The starting design is a nanobody that sits against the helices of an Hpt domain-containing protein from Chachezhania. All structures and binding effects described here are computed rather than measured.

Target: MIDWSRVDELRNEVCASDFTEVVDLFLEEVSDAIEILPRAAAQGELEQAMHFLKGSSASLGFRSFSVKCRNGEKMAAEGRASDIDLAELAIEFQRSKAAFLNGLGK

Starting nanobody: QVQLVQSGGGLVQAGGSLRLSCAASVRLDSGYAMGWYRQAPGKQRELVADITSSGSTYYADSGKGRFTISRDNAKNTVYLQMNRLKPEDTAVYYCHALGLESLSSEAWGQGTQVTVSS

A model of the two together, with the target as the first chain:
């Protein structure tokens, strides 16, 4: 679910106090992008939204969520954007966020 | 289960105003993205406006400058204030919610007819 080697890389790239701030800002950014997925669907922009979520979540080590976003990106590129289950994506993100925060001791 | 109960709507003359309401069965401040959609006869359902859990808003061009979405978390209610209504605004309006925390759920309201006469 979480790529802890990637999390450790991120922690080493910034100082300890900056790490917490970077994580909080990143989680807010991804959460905001998930909140507007219904808008992206209505505007025919789910491929771009999935692409963003795939890259952003992989950067924080959200491996399983990033894989679901990659699958959604592929579905949208193949003209099957209406088959993307937005509620299941939101569930997977919440599971990943909970596992991530628990692993950080939060 | 999130349940959305809509009220407001009806028949109004062109140039008039209506306020649509959407009451949720859960607390909206627990991380729900909310939106208003509409579907005119023979057309696809289209986004009218949405509002994030933090209060950031978006408006489709068809209602920009005339429509205002707002949320009242104390009442678990989202509103769509529609001003300067046109016959082209005639549609069934739907409230939508996407849950972002706890248990994610997606819900639609029952629909509210808005008819704007010339």
């Amino acid at each position: 679910m979480i790529d802890w080697s990637r999390v450790d890389e991120l922690r080493n790239e910034v100082c300890a106090s900056d790490f917490t701030e970077v994580v909080d800002l990143f989680l807010e950014e991804v959460s905001d992008a998930i909140e507007i997925l219904p808008r992206a669907a209505a505007q025919g922009e789910l491929e771009q939204a999935m692409h963003f979520l795939k890259g952003s979540s992989a950067s924080l080590g959200f491996r399983s969520f990033s894989v679901k976003c990659r699958n959604g990106e592929k579905m949208a590129a193949e003209g099957r954007a209406s088959d993307i289950d937005l509620a299941e994506l939101a569930i997977e993100f919440q599971r990943s966020k909970a596992a991530f925060l628990n692993g950080l001791g939060k | 289960q999130v349940q959305l109960v809509q009220s407001g709507g009806g028949l109004v003359q062109a140039g008039g105003s209506l306020r649509l309401s959407c009451a949720a069965s859960v607390r909206l401040d627990s991380g729900y993205a909310m939106g208003w959609y509409r579907q005119a006869p023979g057309k696809q359902r289209e986004l009218v406006a949405d509002i994030t859990s933090s209060g950031s808003t978006y408006y489709a061009d068809s209602g920009k400058g005339r429509f205002t979405i707002s949320r009242d978390n104390a009442k678990n209610t989202v509103y769509l204030q529609m001003n300067r209504l046109k016959p082209e605004d005639t549609a069934v309006y739907y409230c939508h919610a996407l849950g972002l925390e706890s248990l994610s759920s997606e819900a639609w309201g029952q629909g509210t007819q808005v008819t704007v006469s010339s």

Residues are numbered sequentially along each chain, without an antibody scheme. The nanobody's second binding loop, CDR2, makes polar contacts with target Glu35, Arg39 and Gln43, supported by Ala33 of CDR1 and Leu47 of the framework. CDR3 lies across target Ile34, Glu35, Pro38 and Gln94. Each mutant is made from the parent sequence, meaning the best design so far, and is compared with it.

## Mutant 1: Tyr58Ile

Tyr58 in CDR2 rests against target Arg39 and hydrogen-bonds to target Gln43. With isoleucine here, predicted binding is greatly reduced, and no reliable complex emerges. A shorter, branched side chain probably cannot replace the flat ring against the arginine.

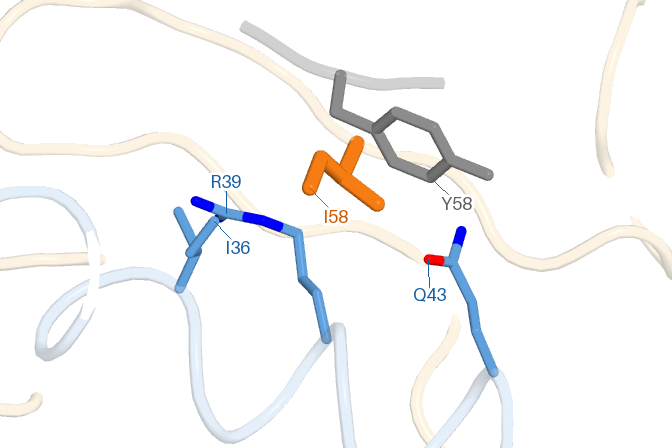
Tyr58Ile beside target Ile36, Arg39 and Gln43, with the old side chain gray, the new one orange and target residues blue. The close-ups each come from a single predicted structure, whose polar contacts are dashed; only those that persist from model to model count as bonds in the text.

## Mutant 2: Tyr58Phe

This substitution keeps the ring that meets target Arg39 and removes the hydroxyl. The predicted effect is positive, and the mutant becomes the parent sequence. Phe58 lies against both Arg39 and Gln43, so the hydrogen bond to Gln43 appears dispensable. Elsewhere, binder Ser56 gains hydrogen bonds to Arg39 and binder Leu100 reaches target Ser31, while binder His96 loses contact with target Pro38.

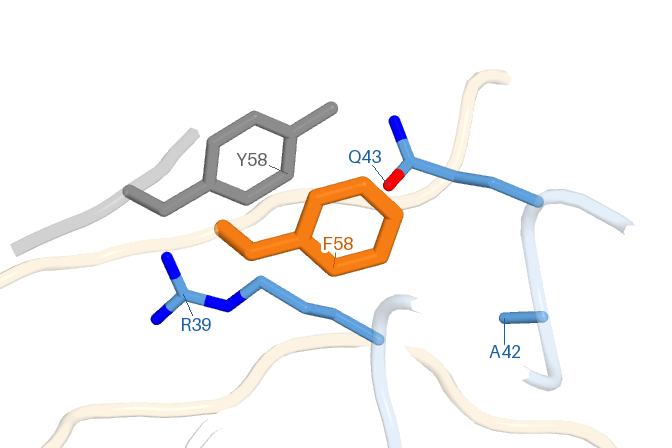
Tyr58Phe with target Arg39, Ala42 and Gln43.

## Mutant 3: Phe58Leu

Leucine replaces the binder ring that now covers target Arg39 and Gln43. Predicted binding is sharply reduced, leaving the nanobody's placement uncertain. Together with the isoleucine result, this suggests that position 58 needs an aromatic face and that hydrophobicity alone is insufficient.

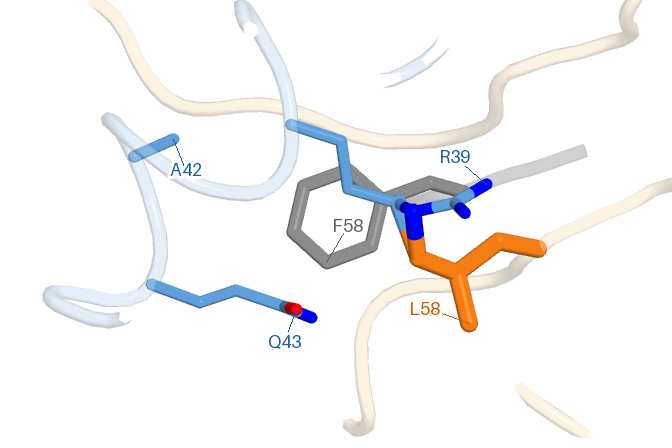
Phe58Leu with target Arg39, Ala42 and Gln43.

## Mutant 4: Ala33Ile and Asp50Ser

Ala33 in CDR1 touches target Glu35, and Asp50 in CDR2 forms a salt bridge with target Arg39. Changing both has a strongly negative predicted effect, with no dependable binding arrangement. Crowding at position 33 or loss of the charge pair could each be responsible.

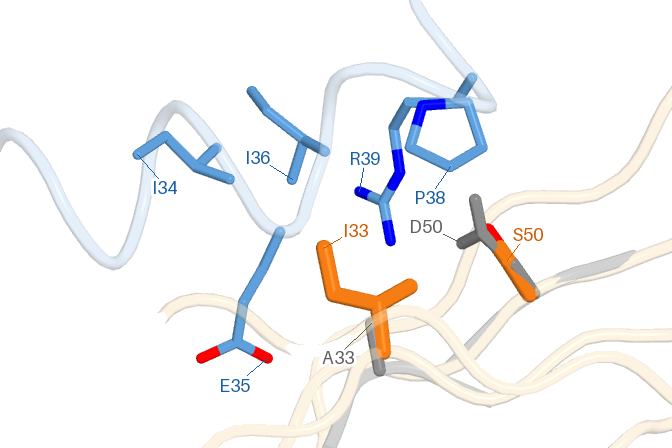
Ala33Ile and Asp50Ser overlaid on the parent's pose, near target Ile34, Glu35, Ile36, Pro38 and Arg39.

## Mutant 5: Ser53Met

Ser53 in CDR2 hydrogen-bonds to target Glu35 through both its backbone and its side chain. Methionine greatly reduces predicted binding, and the complex is no longer well defined. It has no hydroxyl to offer the carboxylate, and its length may also disturb the backbone contact.

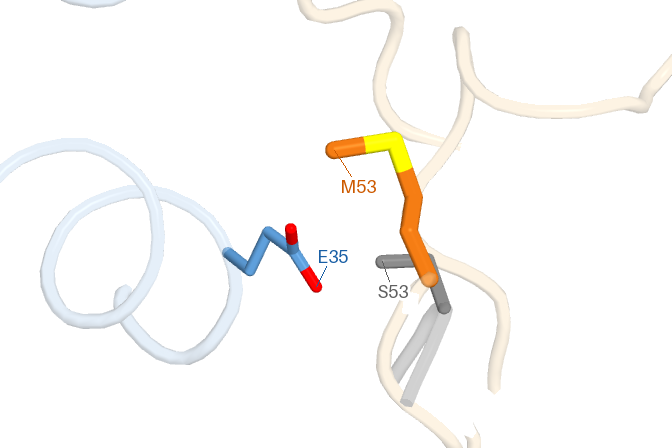
Ser53Met beside target Glu35.

## Mutant 6: Ser56Asp and Phe58Glu

Two acidic residues enter CDR2, where Ser56 hydrogen-bonds to target Arg39 and Phe58 lies against target Arg39 and Gln43. The predicted effect is strongly negative, and no convincing pose remains. Although negative charge near an arginine can be attractive, here it apparently cannot make up for the original contacts. The two substitutions' contributions cannot be separated.

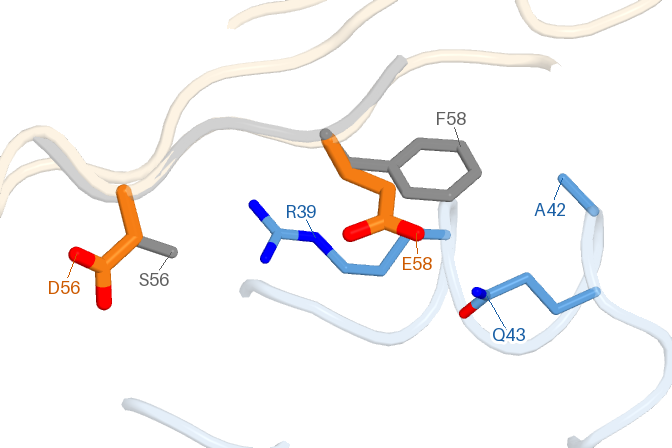
Ser56Asp and Phe58Glu overlaid on the parent's pose, near target Arg39, Ala42 and Gln43.

## Mutant 7: Glu101Asn

Glu101 in CDR3 forms a salt bridge with target Lys97. With neutral asparagine, predicted binding is essentially unchanged, and the parent sequence is kept. Asn101 only grazes target Gln94, and binder Leu100 loses contact with target Ala90. The salt bridge seems to contribute little, as is common for charge pairs exposed to water.

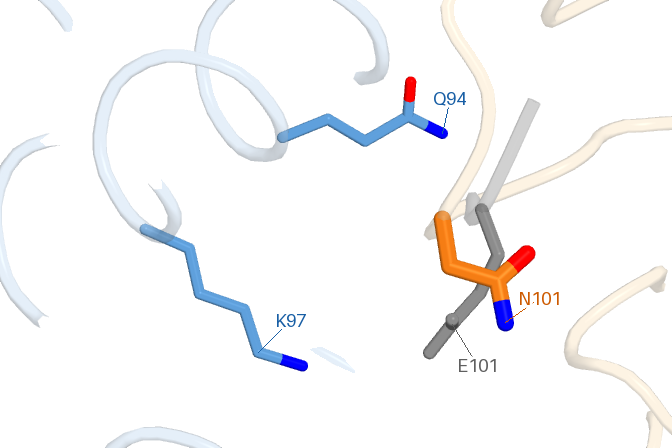
Glu101Asn with target Gln94 and Lys97.

## Mutant 8: Thr52His and Phe58Gln

In CDR2, Thr52 touches target Glu35, while Phe58 meets target Arg39 and Gln43. The double substitution leaves predicted binding much reduced and the pose unresolved. Loss of the ring would fit the earlier results at position 58, but the bulkier histidine may also contribute.

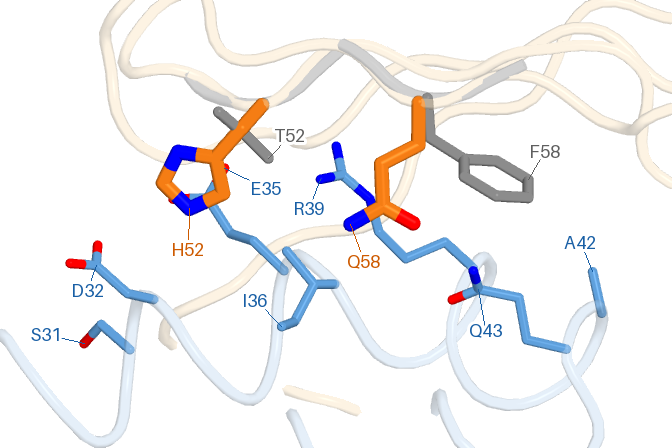
Thr52His and Phe58Gln overlaid on the parent's pose, with target residues including Glu35, Arg39 and Gln43.

## Mutant 9: Ser56Gly

Glycine removes the side chain of binder Ser56, whose hydroxyl and backbone both hydrogen-bond to target Arg39. The predicted effect is negative. Gly56 makes only a marginal contact with the arginine, so the lost bonds, perhaps with added loop flexibility, are the likely cause.

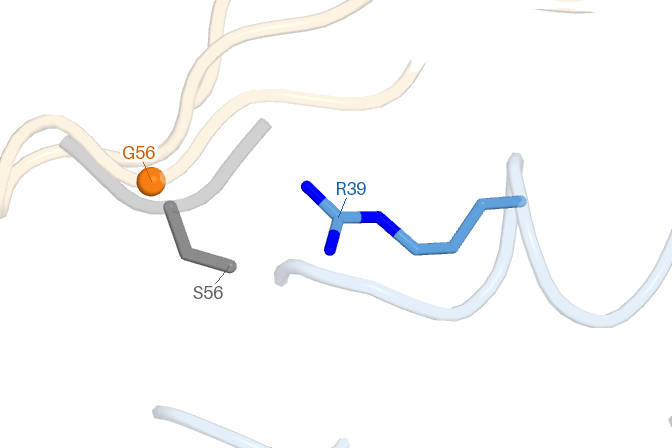
Ser56Gly beside target Arg39.

## Mutant 10: Tyr32Leu

Tyr32 belongs to CDR1 but has no consistent contact with the target. Leucine leaves predicted binding about the same and is not carried forward. It makes no lasting contact either, which probably explains why the exchange is tolerated.

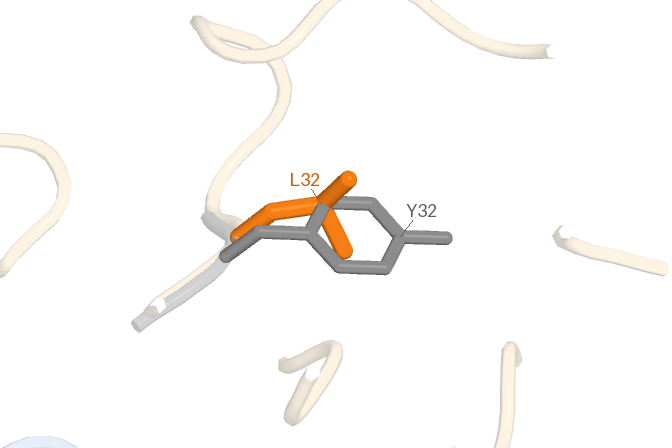
Tyr32Leu, with no target residue near enough to be drawn.

## Mutant 11: Ser53Val

Valine replaces the binder serine that makes hydrogen bonds to target Glu35. Predicted binding is greatly reduced, with no trustworthy pose. Valine is much smaller than methionine, but both are nonpolar and larger than serine, so either the missing hydroxyl or crowding could explain the loss.

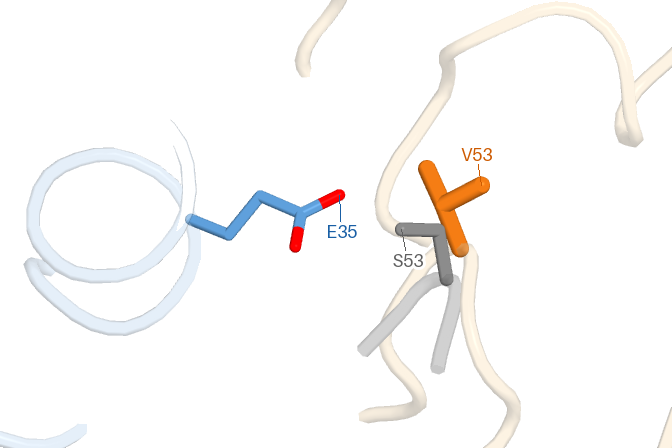
Ser53Val beside target Glu35.

## Mutant 12: Ser53Tyr

Tyrosine, like the binder serine bonded to target Glu35, carries a hydroxyl. Its predicted effect is strongly negative, and the nanobody cannot be placed reliably. At the far end of a large ring, the hydroxyl is probably unable to reproduce serine's close contact.

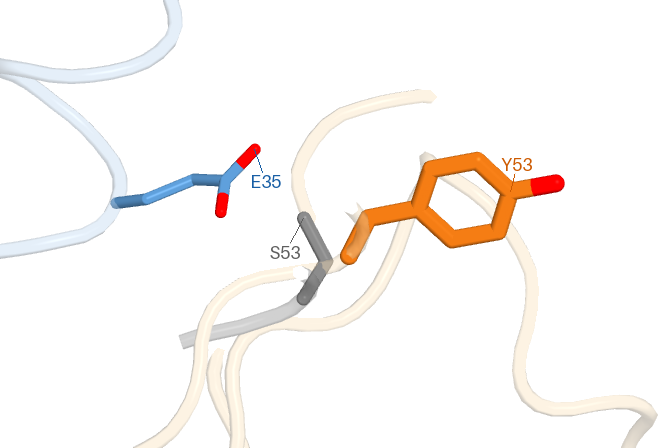
Ser53Tyr beside target Glu35.

## Mutant 13: Leu98Trp

Leu98 in CDR3 touches only Pro38 of the target. With tryptophan, predicted binding is improved, and Trp98 joins Phe58 in the parent sequence. The new residue hydrogen-bonds to the backbone of target Ile34 and lies against target Glu35, Leu37, Pro38, Leu86, Ala87 and Ala90. Its broad indole ring seems well suited to this largely nonpolar surface between helices, where its NH can also meet a carbonyl. These gains apparently outweigh the contacts lost by binder Leu100 with target Ser31 and Ala90, and by binder Glu106 with target Ala87.

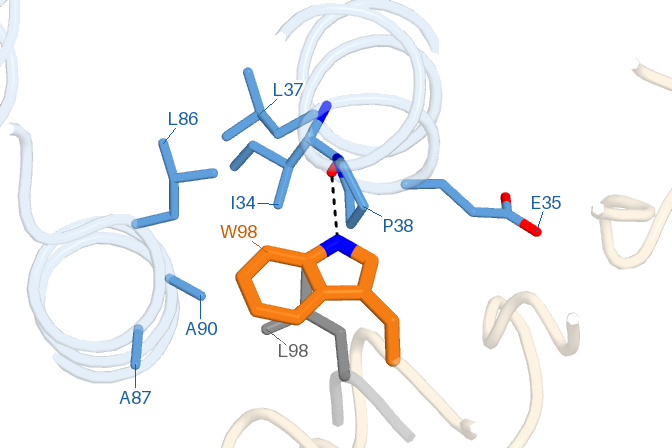
Leu98Trp among target Ile34, Glu35, Leu37, Pro38, Leu86, Ala87 and Ala90.

## Mutant 14: Leu100Arg and Glu101Asp

In CDR3 of the parent sequence, Leu100 now lacks a consistent target contact, while Glu101 touches target Gln94 and pairs with target Lys97. Together the substitutions have a positive predicted effect, and both are carried forward. Arg100 forms salt bridges with target Asp32 and Glu35, rests against target Ser31, and hydrogen-bonds through its backbone to Gln94. Asp101 merely brushes Gln94. A positive charge matching the acidic patch is a plausible explanation, although neither substitution is tested alone.

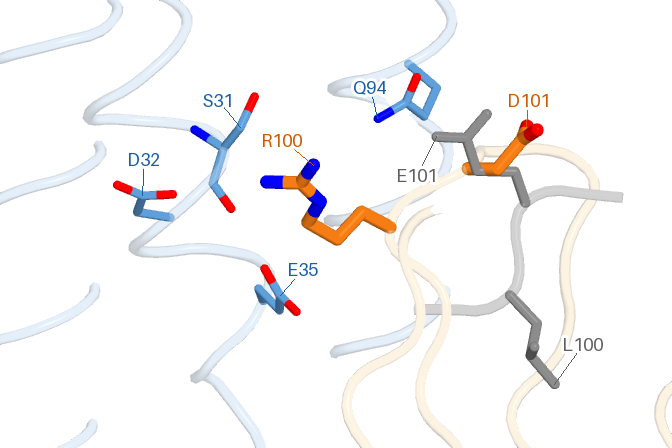
Leu100Arg and Glu101Asp near target Ser31, Asp32, Glu35 and Gln94, with the old binder overlaid on the new pose.

## Mutant 15: Trp98Met

Flexible methionine replaces binder Trp98, which bonds to the target's Ile34 backbone and spans the surface between Pro38 and Ala90. Predicted binding is greatly reduced. Met98 retains only target Pro38 and Leu86 as partners. Binder Leu47 also loses contact with target Arg39, while binder Asp101 gains a salt bridge to target Lys97. Like leucine, methionine probably falls short because it lacks the indole's breadth and hydrogen-bond donor.

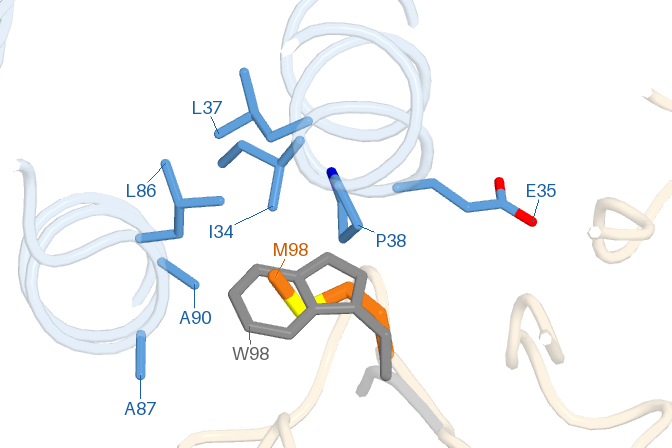
Trp98Met among target Ile34, Glu35, Leu37, Pro38, Leu86, Ala87 and Ala90.

## Mutant 16: Asp50Phe and Ser53Asp

Binder Asp50 pairs with target Arg39, and binder Ser53 hydrogen-bonds to target Glu35. Replacing both has a strongly negative predicted effect and yields no credible complex. Phenylalanine cannot form the salt bridge, and aspartate may repel Glu35, so either change could account for the loss.

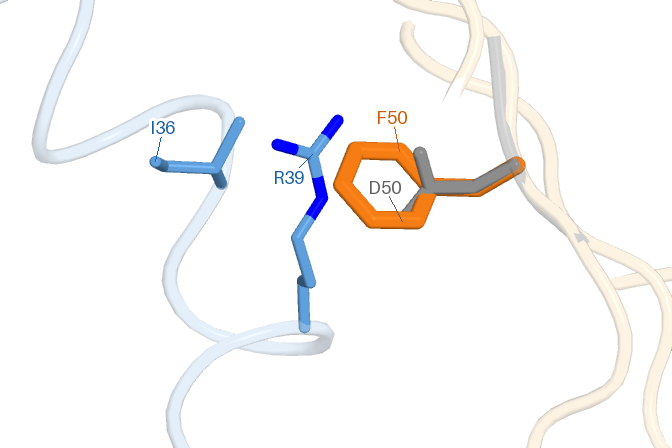
Asp50Phe, with the mutant overlaid on the parent's pose, near target Ile36 and Arg39.

## The resulting design

The best design is mutant 14, carrying Tyr58Phe, Leu98Trp, Leu100Arg and Glu101Asp. Its predicted binding is greatly improved over the start, although confidence in the modelled interface is moderate.

Final nanobody: QVQLVQSGGGLVQAGGSLRLSCAASVRLDSGYAMGWYRQAPGKQRELVADITSSGSTFYADSGKGRFTISRDNAKNTVYLQMNRLKPEDTAVYYCHAWGRDSLSSEAWGQGTQVTVSS

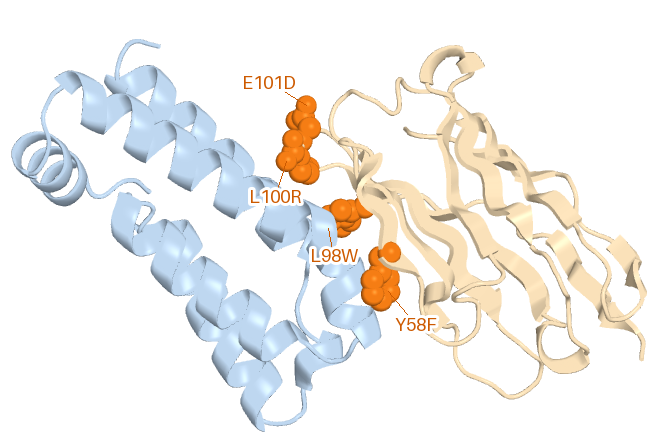
The final complex, with the target pale blue, the binder pale orange and side chains that differ from the start as orange spheres.

The predictions favor two aromatic contacts on the binder: phenylalanine at 58 against target Arg39 and Gln43, and tryptophan at 98 across the surface around target Pro38 and Leu86. They also favor a small hydroxyl-bearing residue, serine, at 53 facing target Glu35. Aspartate at 50 opposite target Arg39 and arginine at 100 opposite target Asp32 and Glu35 supply complementary charges, though the evidence for each comes from paired substitutions. Serine is preferred to glycine at 56, even though its bonds to Arg39 are not among the final design's contacts.

Binder positions 32 and 101 appear tolerant of the changes tried. The predictions argue against nonaromatic residues at 58, larger side chains at 53, and smaller nonpolar replacements for tryptophan at 98.